# Side-chain substitutions in a nanobody against a Leucobacter cupredoxin-like protein

The target is an EfeO-type cupredoxin-like domain-containing protein from Leucobacter: MLAILLSVGLAGCAAGKPPVVPSDDDAKVAVTVRVVDNSFEPSEITIDAGQAVNWVFEGPSSEHDVVADDGSFVSELMRSGSYTHVFTDAGSFDYLCSTHPEMRGNVTVE

The starting binder is a nanobody: QVQLVESGGGLVQAGGSLRLSCAASGYTGDLSRMGWYRQAPGKERELVAGILASFGFPYYADSVKGRFTISRDNAKNTVYLQMNSLKPEDTAVYYCAAKQRGVGSRDYWGQGTQVTVSS

Predicted structure:
């Protein structure tokens, strides 16, 4: 007879990282941004609506992510790998690294 | 026009606490993030803490993690910075900042509130 223990742990009440949005791995990449310790290179880019941006995580020491202010693109933490997002709507999309918030970037979509 | 008004600064002994407030007005809900920066004499302005508007996701500079807590009252368009375990190195003018979402986005800055931590 398995006893089920219900425990309600009080985790911090602060909101967590926005949900990860799956990478658009099949998209044709228009612009590549390097993610290194501790910057996005280039940090500001302009693309046309319908184009994709590919973030390439190069580390070498730290894990990073890309987290859009509006949650429209959110990667996992990675030391190495890549993440791709297709921008379908015109606008200005600020983002940051959740663990290194001085790392900032912007995608302007025309 | 977006306007940001800080309050809650003052003089406090090391180890003490202060709570800063920033009330935002003159916007229609187009801010993507709000937060706090500080500038000590002879230093560049640096990020302290921020919060993403859409998700309430807080983020912190390493120098304040575990000591400072940012929060937002969604009903009042107000962000708060609870500063605990204050150190003399936290002495600075603290500025509220907000980023407007959308084309041609700009940072908005408050006028600043002085925080002085005596040893």

Numbering is sequential, without antibody conventions. Every structure and binding effect described here is computed, and none is measured.

The site spans target strands bearing D94, L96 and R104 and loops around P18, D69 and P101. Initially, binder R33, K99 and R101 form salt bridges with target D69, D94 and D70, respectively. Binder L52, F55, F57 and Y59, all in CDR2, supply packing, while framework Y37 hydrogen-bonds to target R104 and L47 lies against target P101. Each mutant is built on, and compared with, the best sequence so far: the working design.

## L52I/F55V

L52I/F55V gives a predicted loss. Binder I52 keeps target D69 and, along with R33, reaches target L96. The smaller V55 retains target P18 and D70 but releases P19 and G71. Either altered branching or reduced coverage could be responsible.

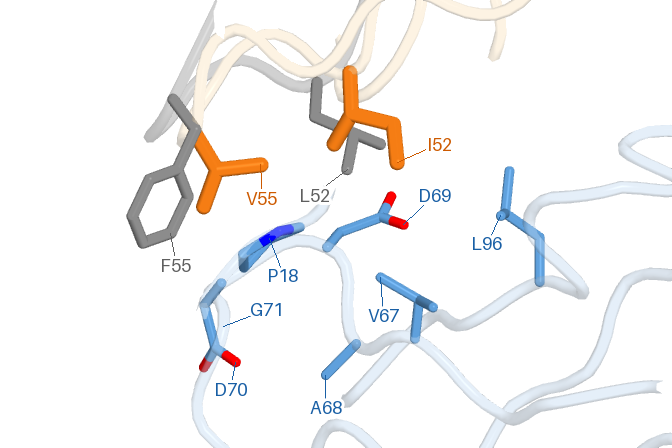
L52I/F55V near target P18, D69, D70 and L96, with old side chains gray, new ones orange and target residues blue. Each close-up shows one of several predicted models, with close polar atoms joined by dashes; the description keeps to bonds found in a majority of the models.

## F55V/P58T/G102N

F55V/P58T/G102N comes out ahead in the prediction and becomes the working design. Binder V55 packs only against target P18, and T58, like the proline, grazes target A15. In CDR3, N102 turns a marginal contact with target S92 into a hydrogen bond to its backbone. That bond may contribute, though no substitution is isolated.

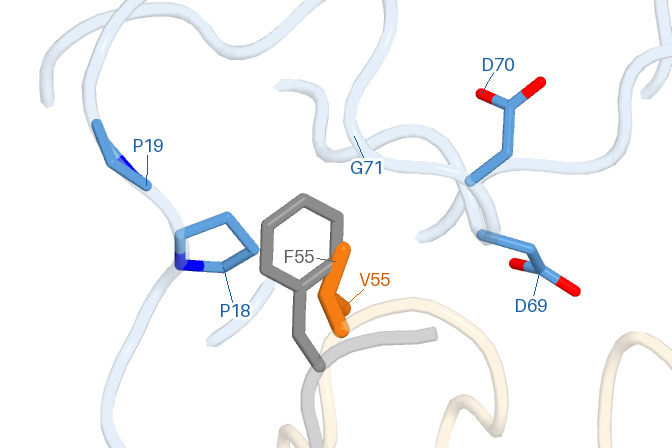
F55V beside target P18, P19, D70 and G71.

## F57I/R101Y

F57I/R101Y causes a large predicted loss, leaving no reliable pose. Binder F57 had covered target G16, K17, P18 and S98, while R101 paired with target D70. The mutant sacrifices both a flat ring and a complementary charge.

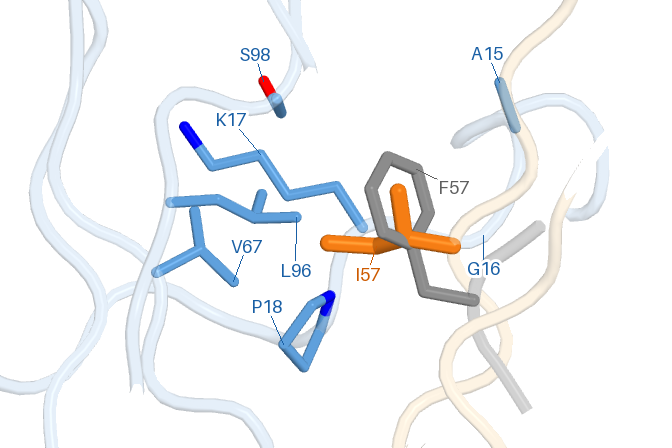
F57I near target G16, K17, P18 and S98.

## S105G/D107E

With S105G/D107E the modelled interaction gets stronger, and both CDR3 substitutions are kept. Binder position 105 loses its packing against target N106, and E107, like the aspartate, only brushes target R104. These contacts do not explain the gain.

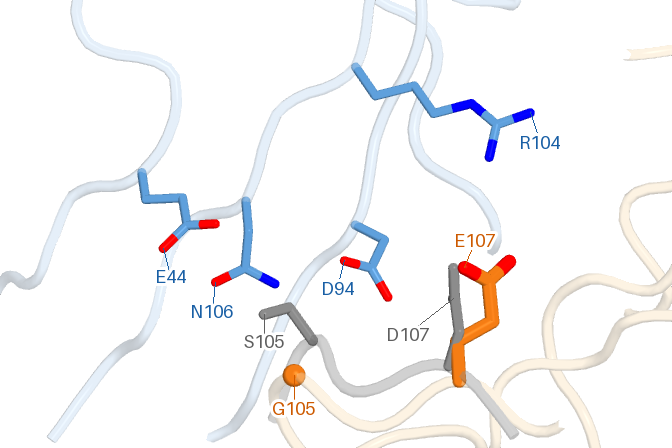
S105G/D107E near target R104 and N106.

## L52V/Y59F

L52V/Y59F scores far below the working design and cannot be placed confidently. Binder L52 had rested on target D69, and Y59 on target L96 and P101. Valine shortens the first side chain and phenylalanine strips the hydroxyl from the second; their effects are inseparable here.

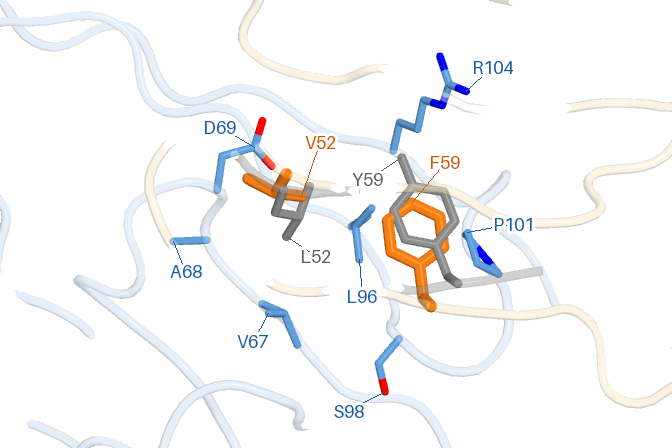
L52V/Y59F near target D69, L96 and P101.

## L52S/V55A

L52S/V55A falls far behind in the prediction, without a dependable pose. Both CDR2 side chains shrink, plausibly withdrawing nonpolar surface that binder L52 presented to target D69 and V55 to target P18 and D70.

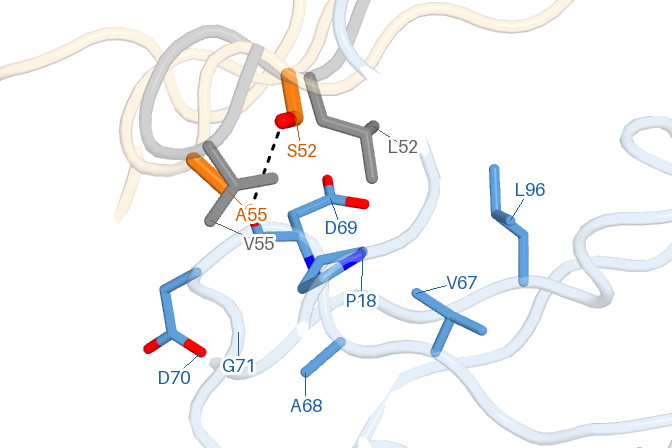
L52S/V55A near target P18, D69 and D70.

## R33V

R33V alone brings a large predicted loss, and the pose becomes uncertain. In CDR1, binder R33 had formed a salt bridge with target D69, which short, neutral valine cannot reproduce. The arginine's reach and charge apparently outweigh any repulsion from nearby target R104.

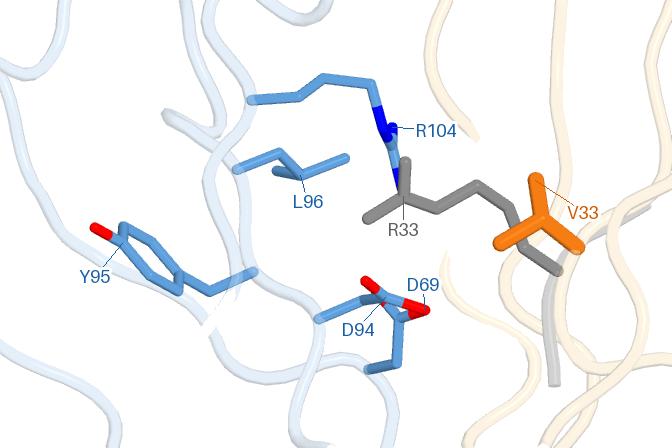
R33V near target D69, D94 and R104.

## L52V/F57I

For L52V/F57I the modelled interaction gets much weaker, with no trustworthy placement. Binder L52 had packed against target D69, while F57 covered target G16–P18 and S98 and made a main-chain hydrogen bond with target A14. Both replacements are smaller and β-branched, and may fill these spaces poorly.

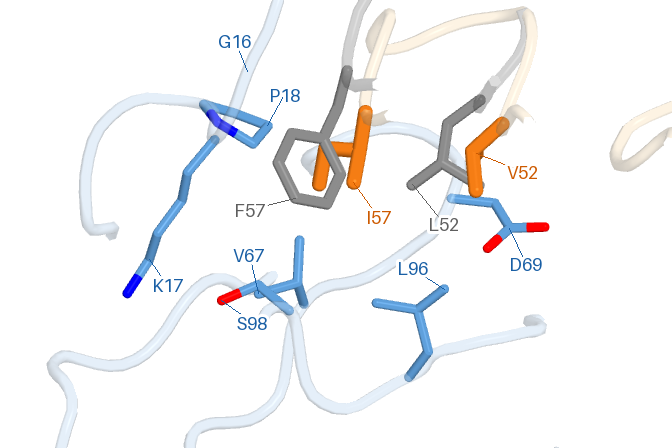
L52V/F57I near target G16, K17, P18 and D69.

## G56A/G104T

G56A/G104T scores level with the working design and is not retained. Binder position 56 remains peripheral, near target A15. Binder T104 hydrogen-bonds to target S92 and T108, where glycine only skimmed S92, and R33 gains a bond to the target Y95 backbone. The extra bonds yield no net predicted benefit.

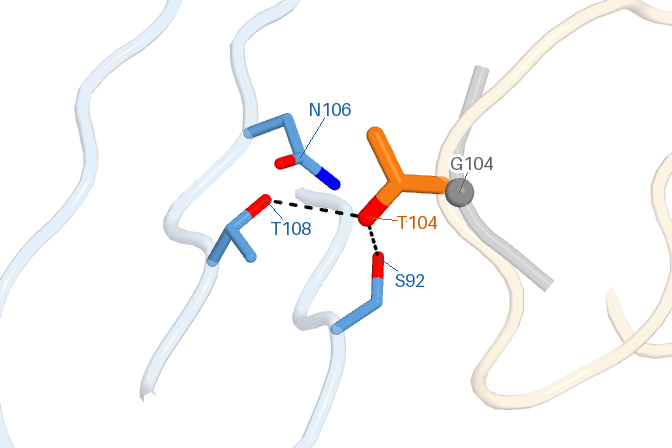
G104T beside target S92 and T108.

## S32V/F57Y

S32V/F57Y comes out behind in the prediction. Binder V32 loses the serine's faint contacts with target D69 and D94. Y57 preserves the ring's packing and hydrogen-bonds to the target S98 backbone, but the main-chain bond with target A14 disappears. Either substitution could carry the cost.

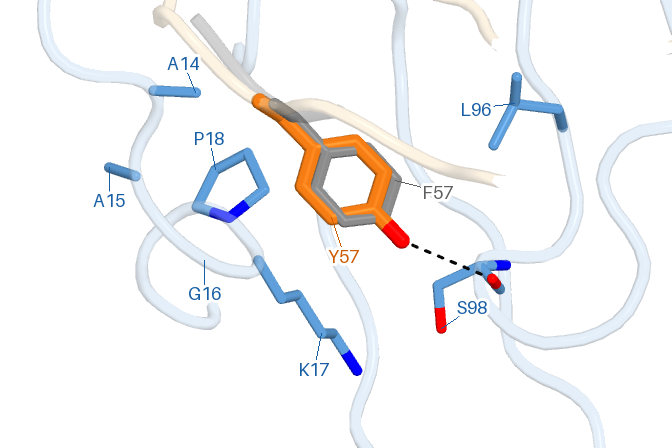
F57Y near target A14, K17, P18 and S98.

## Y59V/E107D

Y59V/E107D produces a large predicted loss. Binder V59 still meets target P101 but no longer covers L96, and T58 loses a main-chain bond with target A15. D107 gains a salt bridge with target R104, and F57 reaches target V67. Since an earlier working design carried D107, the missing ring is the likelier cause.

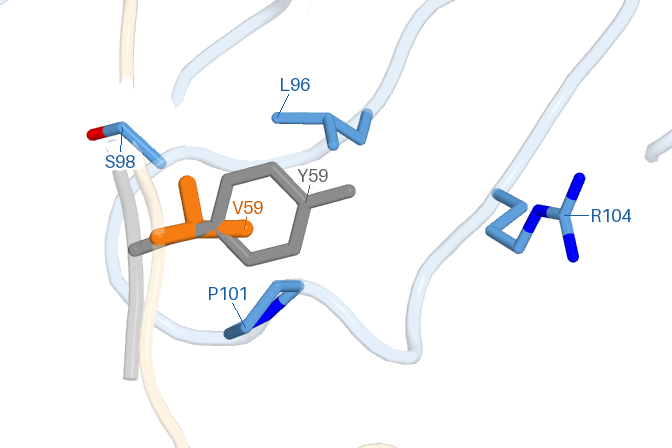
Y59V near target L96 and P101.

## F57S

F57S scores far below the working design, with no credible pose. Serine cannot cover target G16–P18 and S98 as the binder's phenylalanine did. This single substitution suggests that the ring is a major anchor.

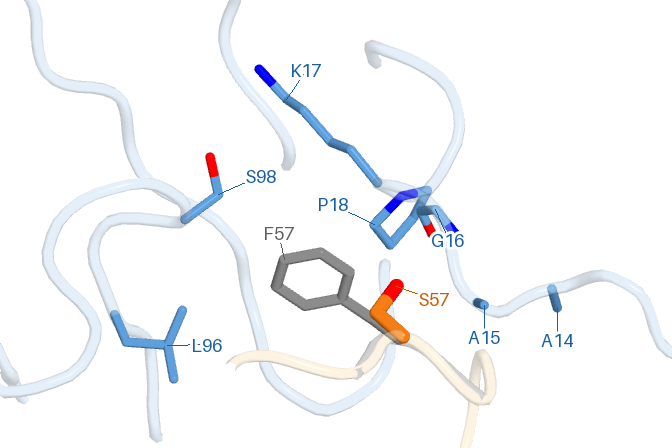
F57S, laid onto the earlier design's pose, near target G16, K17, P18 and S98.

## R33Q/V55T

R33Q/V55T makes the modelled interaction much weaker and leaves the pose unresolved. Binder Q33 lacks the charge that paired with target D69, while T55 introduces a hydroxyl where valine met target P18 and D70. The result echoes R33V, although threonine may share responsibility.

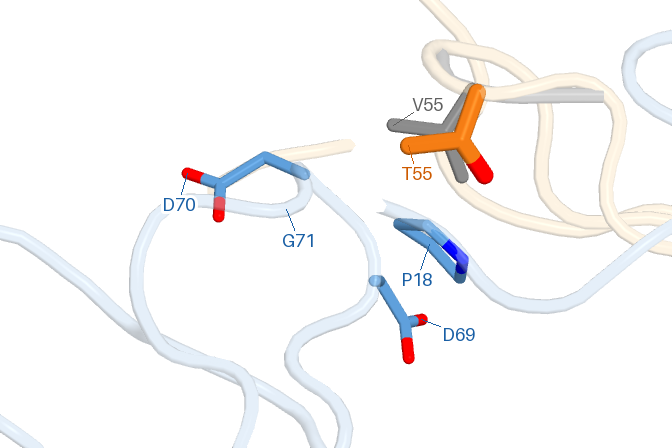
V55T, laid onto the earlier design's pose, near target P18 and D70.

## S54L

S54L delivers a predicted gain and joins the working design. Binder L54 packs against target D70 as serine did, probably burying more surface. Elsewhere, R33 gains a hydrogen bond to the target Y95 backbone and N102 settles against target G91, so the benefit may be partly indirect.

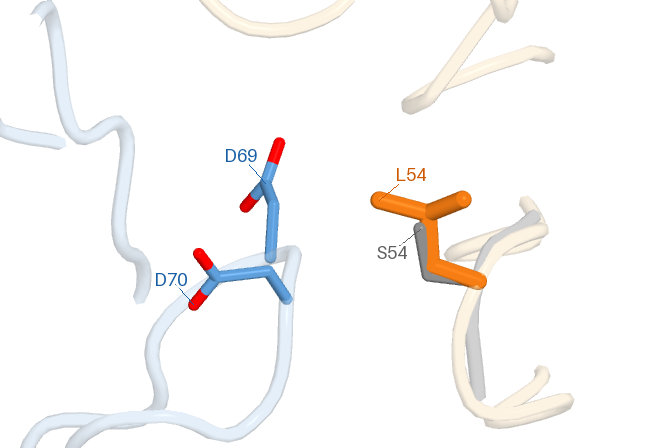
S54L beside target D69 and D70.

## A53V/V103G

A53V/V103G scores above the working design and replaces it. Binder position 53 makes no persistent target contact, and position 103 stays marginal to target S92. However, the backbones of binder G104 and G105 now hydrogen-bond to S92, while R33 stops packing against target R104. Glycine's flexibility may let CDR3 settle closer, though V53 could also contribute.

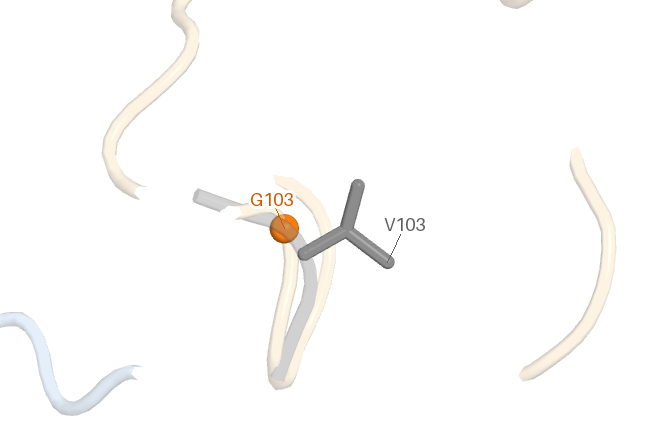
V103G, with no target residue close enough to be drawn.

## G56L/T58R

G56L/T58R leaves the prediction essentially unchanged and is set aside. Like their smaller predecessors, binder L56 and R58 only skim the target's A14–G16 stretch, suggesting that these rim positions have room for bulk but little use for it.

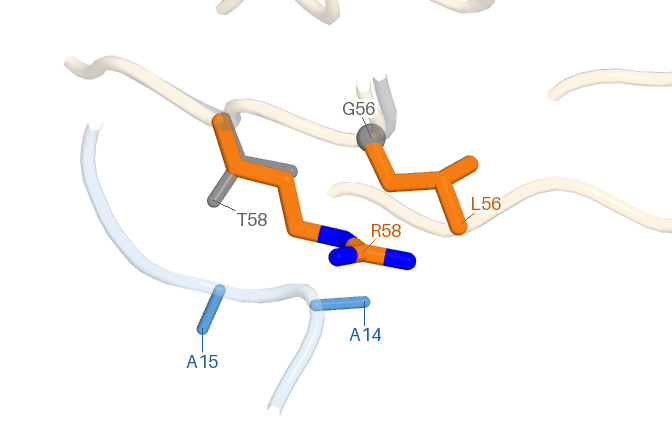
G56L/T58R near target A14 and A15.

## L52Y/G104E

L52Y/G104E draws level in the prediction, so the working design stands. Binder Y52 extends leucine's packing on target D69 and L96 to A68 and Y95, hydrogen-bonding to the Y95 and L96 backbones. Binder R33 switches its salt bridge from target D69 to D94, and S32 bonds to both. Meanwhile, binder positions 102 and 104 lose their bonds to target S92. Gains and losses may cancel.

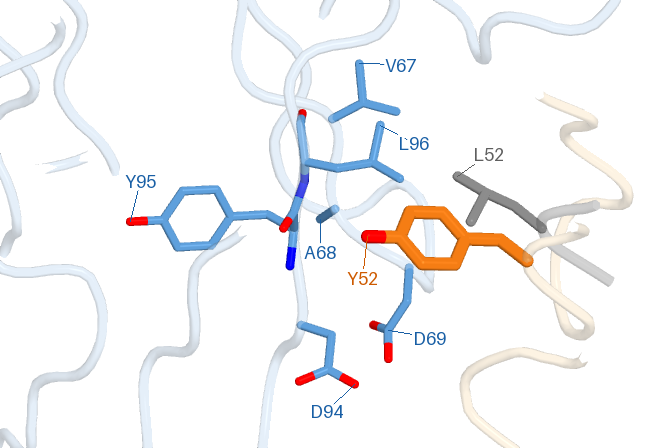
L52Y near target A68, D69, Y95 and L96.

## L52I/G104Y

L52I/G104Y incurs a large predicted loss. Binder I52 keeps leucine's partners, target D69 and L96, while Y104 retains the backbone bond to target S92 and adds packing on G91, S92 and T108. However, binder G105 loses its S92 bond and R33 its packing against D69. Both L52I mutants fall behind, making β-branching suspect, though neither isolates it.

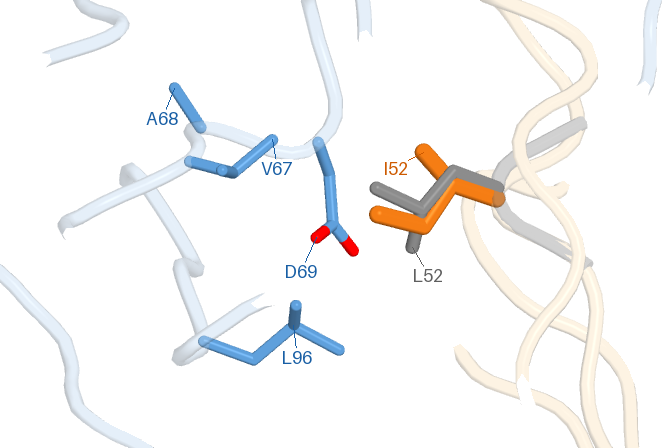
L52I near target D69 and L96.

## The final design

The best design carries A53V/S54L/F55V/P58T/G102N/V103G/S105G/D107E and scores far above the start, with a confidently predicted interface: QVQLVESGGGLVQAGGSLRLSCAASGYTGDLSRMGWYRQAPGKERELVAGILVLVGFTYYADSVKGRFTISRDNAKNTVYLQMNSLKPEDTAVYYCAAKQRNGGGREYWGQGTQVTVSS

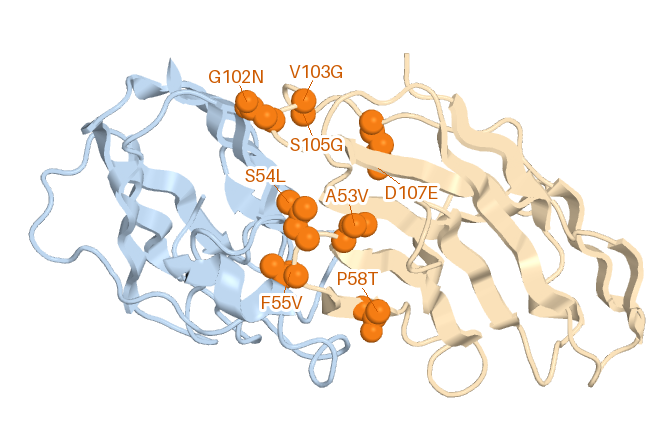
The final complex, with the target pale blue, the binder pale orange and side chains that differ from the start as orange spheres.

## What the predictions favor

The predictions favor positive charge facing the target's aspartates. Binder R33 pairs with D69 and has the clearest support; K99 and R101 pair with D94 and D70 but are not tested individually. Binder E107 finishes in a salt bridge with target R104, which also hydrogen-bonds to framework Y37.

In CDR2, they favor aromatic rings: binder F57 over target G16–P18 and S98, and Y59 over target L96 and P101. Leucine suits binder position 54, against target D70, and position 52, against D69 and L96, where tyrosine is also tolerated alongside G104E. Valine suffices at binder position 55. In CDR3, the favored arrangement is N102 followed by glycines, forming hydrogen bonds with target S92.

The predictions argue against neutralizing binder R33 or removing the ring at 57. On evidence from combined substitutions, they also disfavor shrinking Y59 and placing small or β-branched residues at 52. Added bulk at binder positions 56, 58 and 104 brings no predicted advantage in the combinations tried, even when it creates new contacts.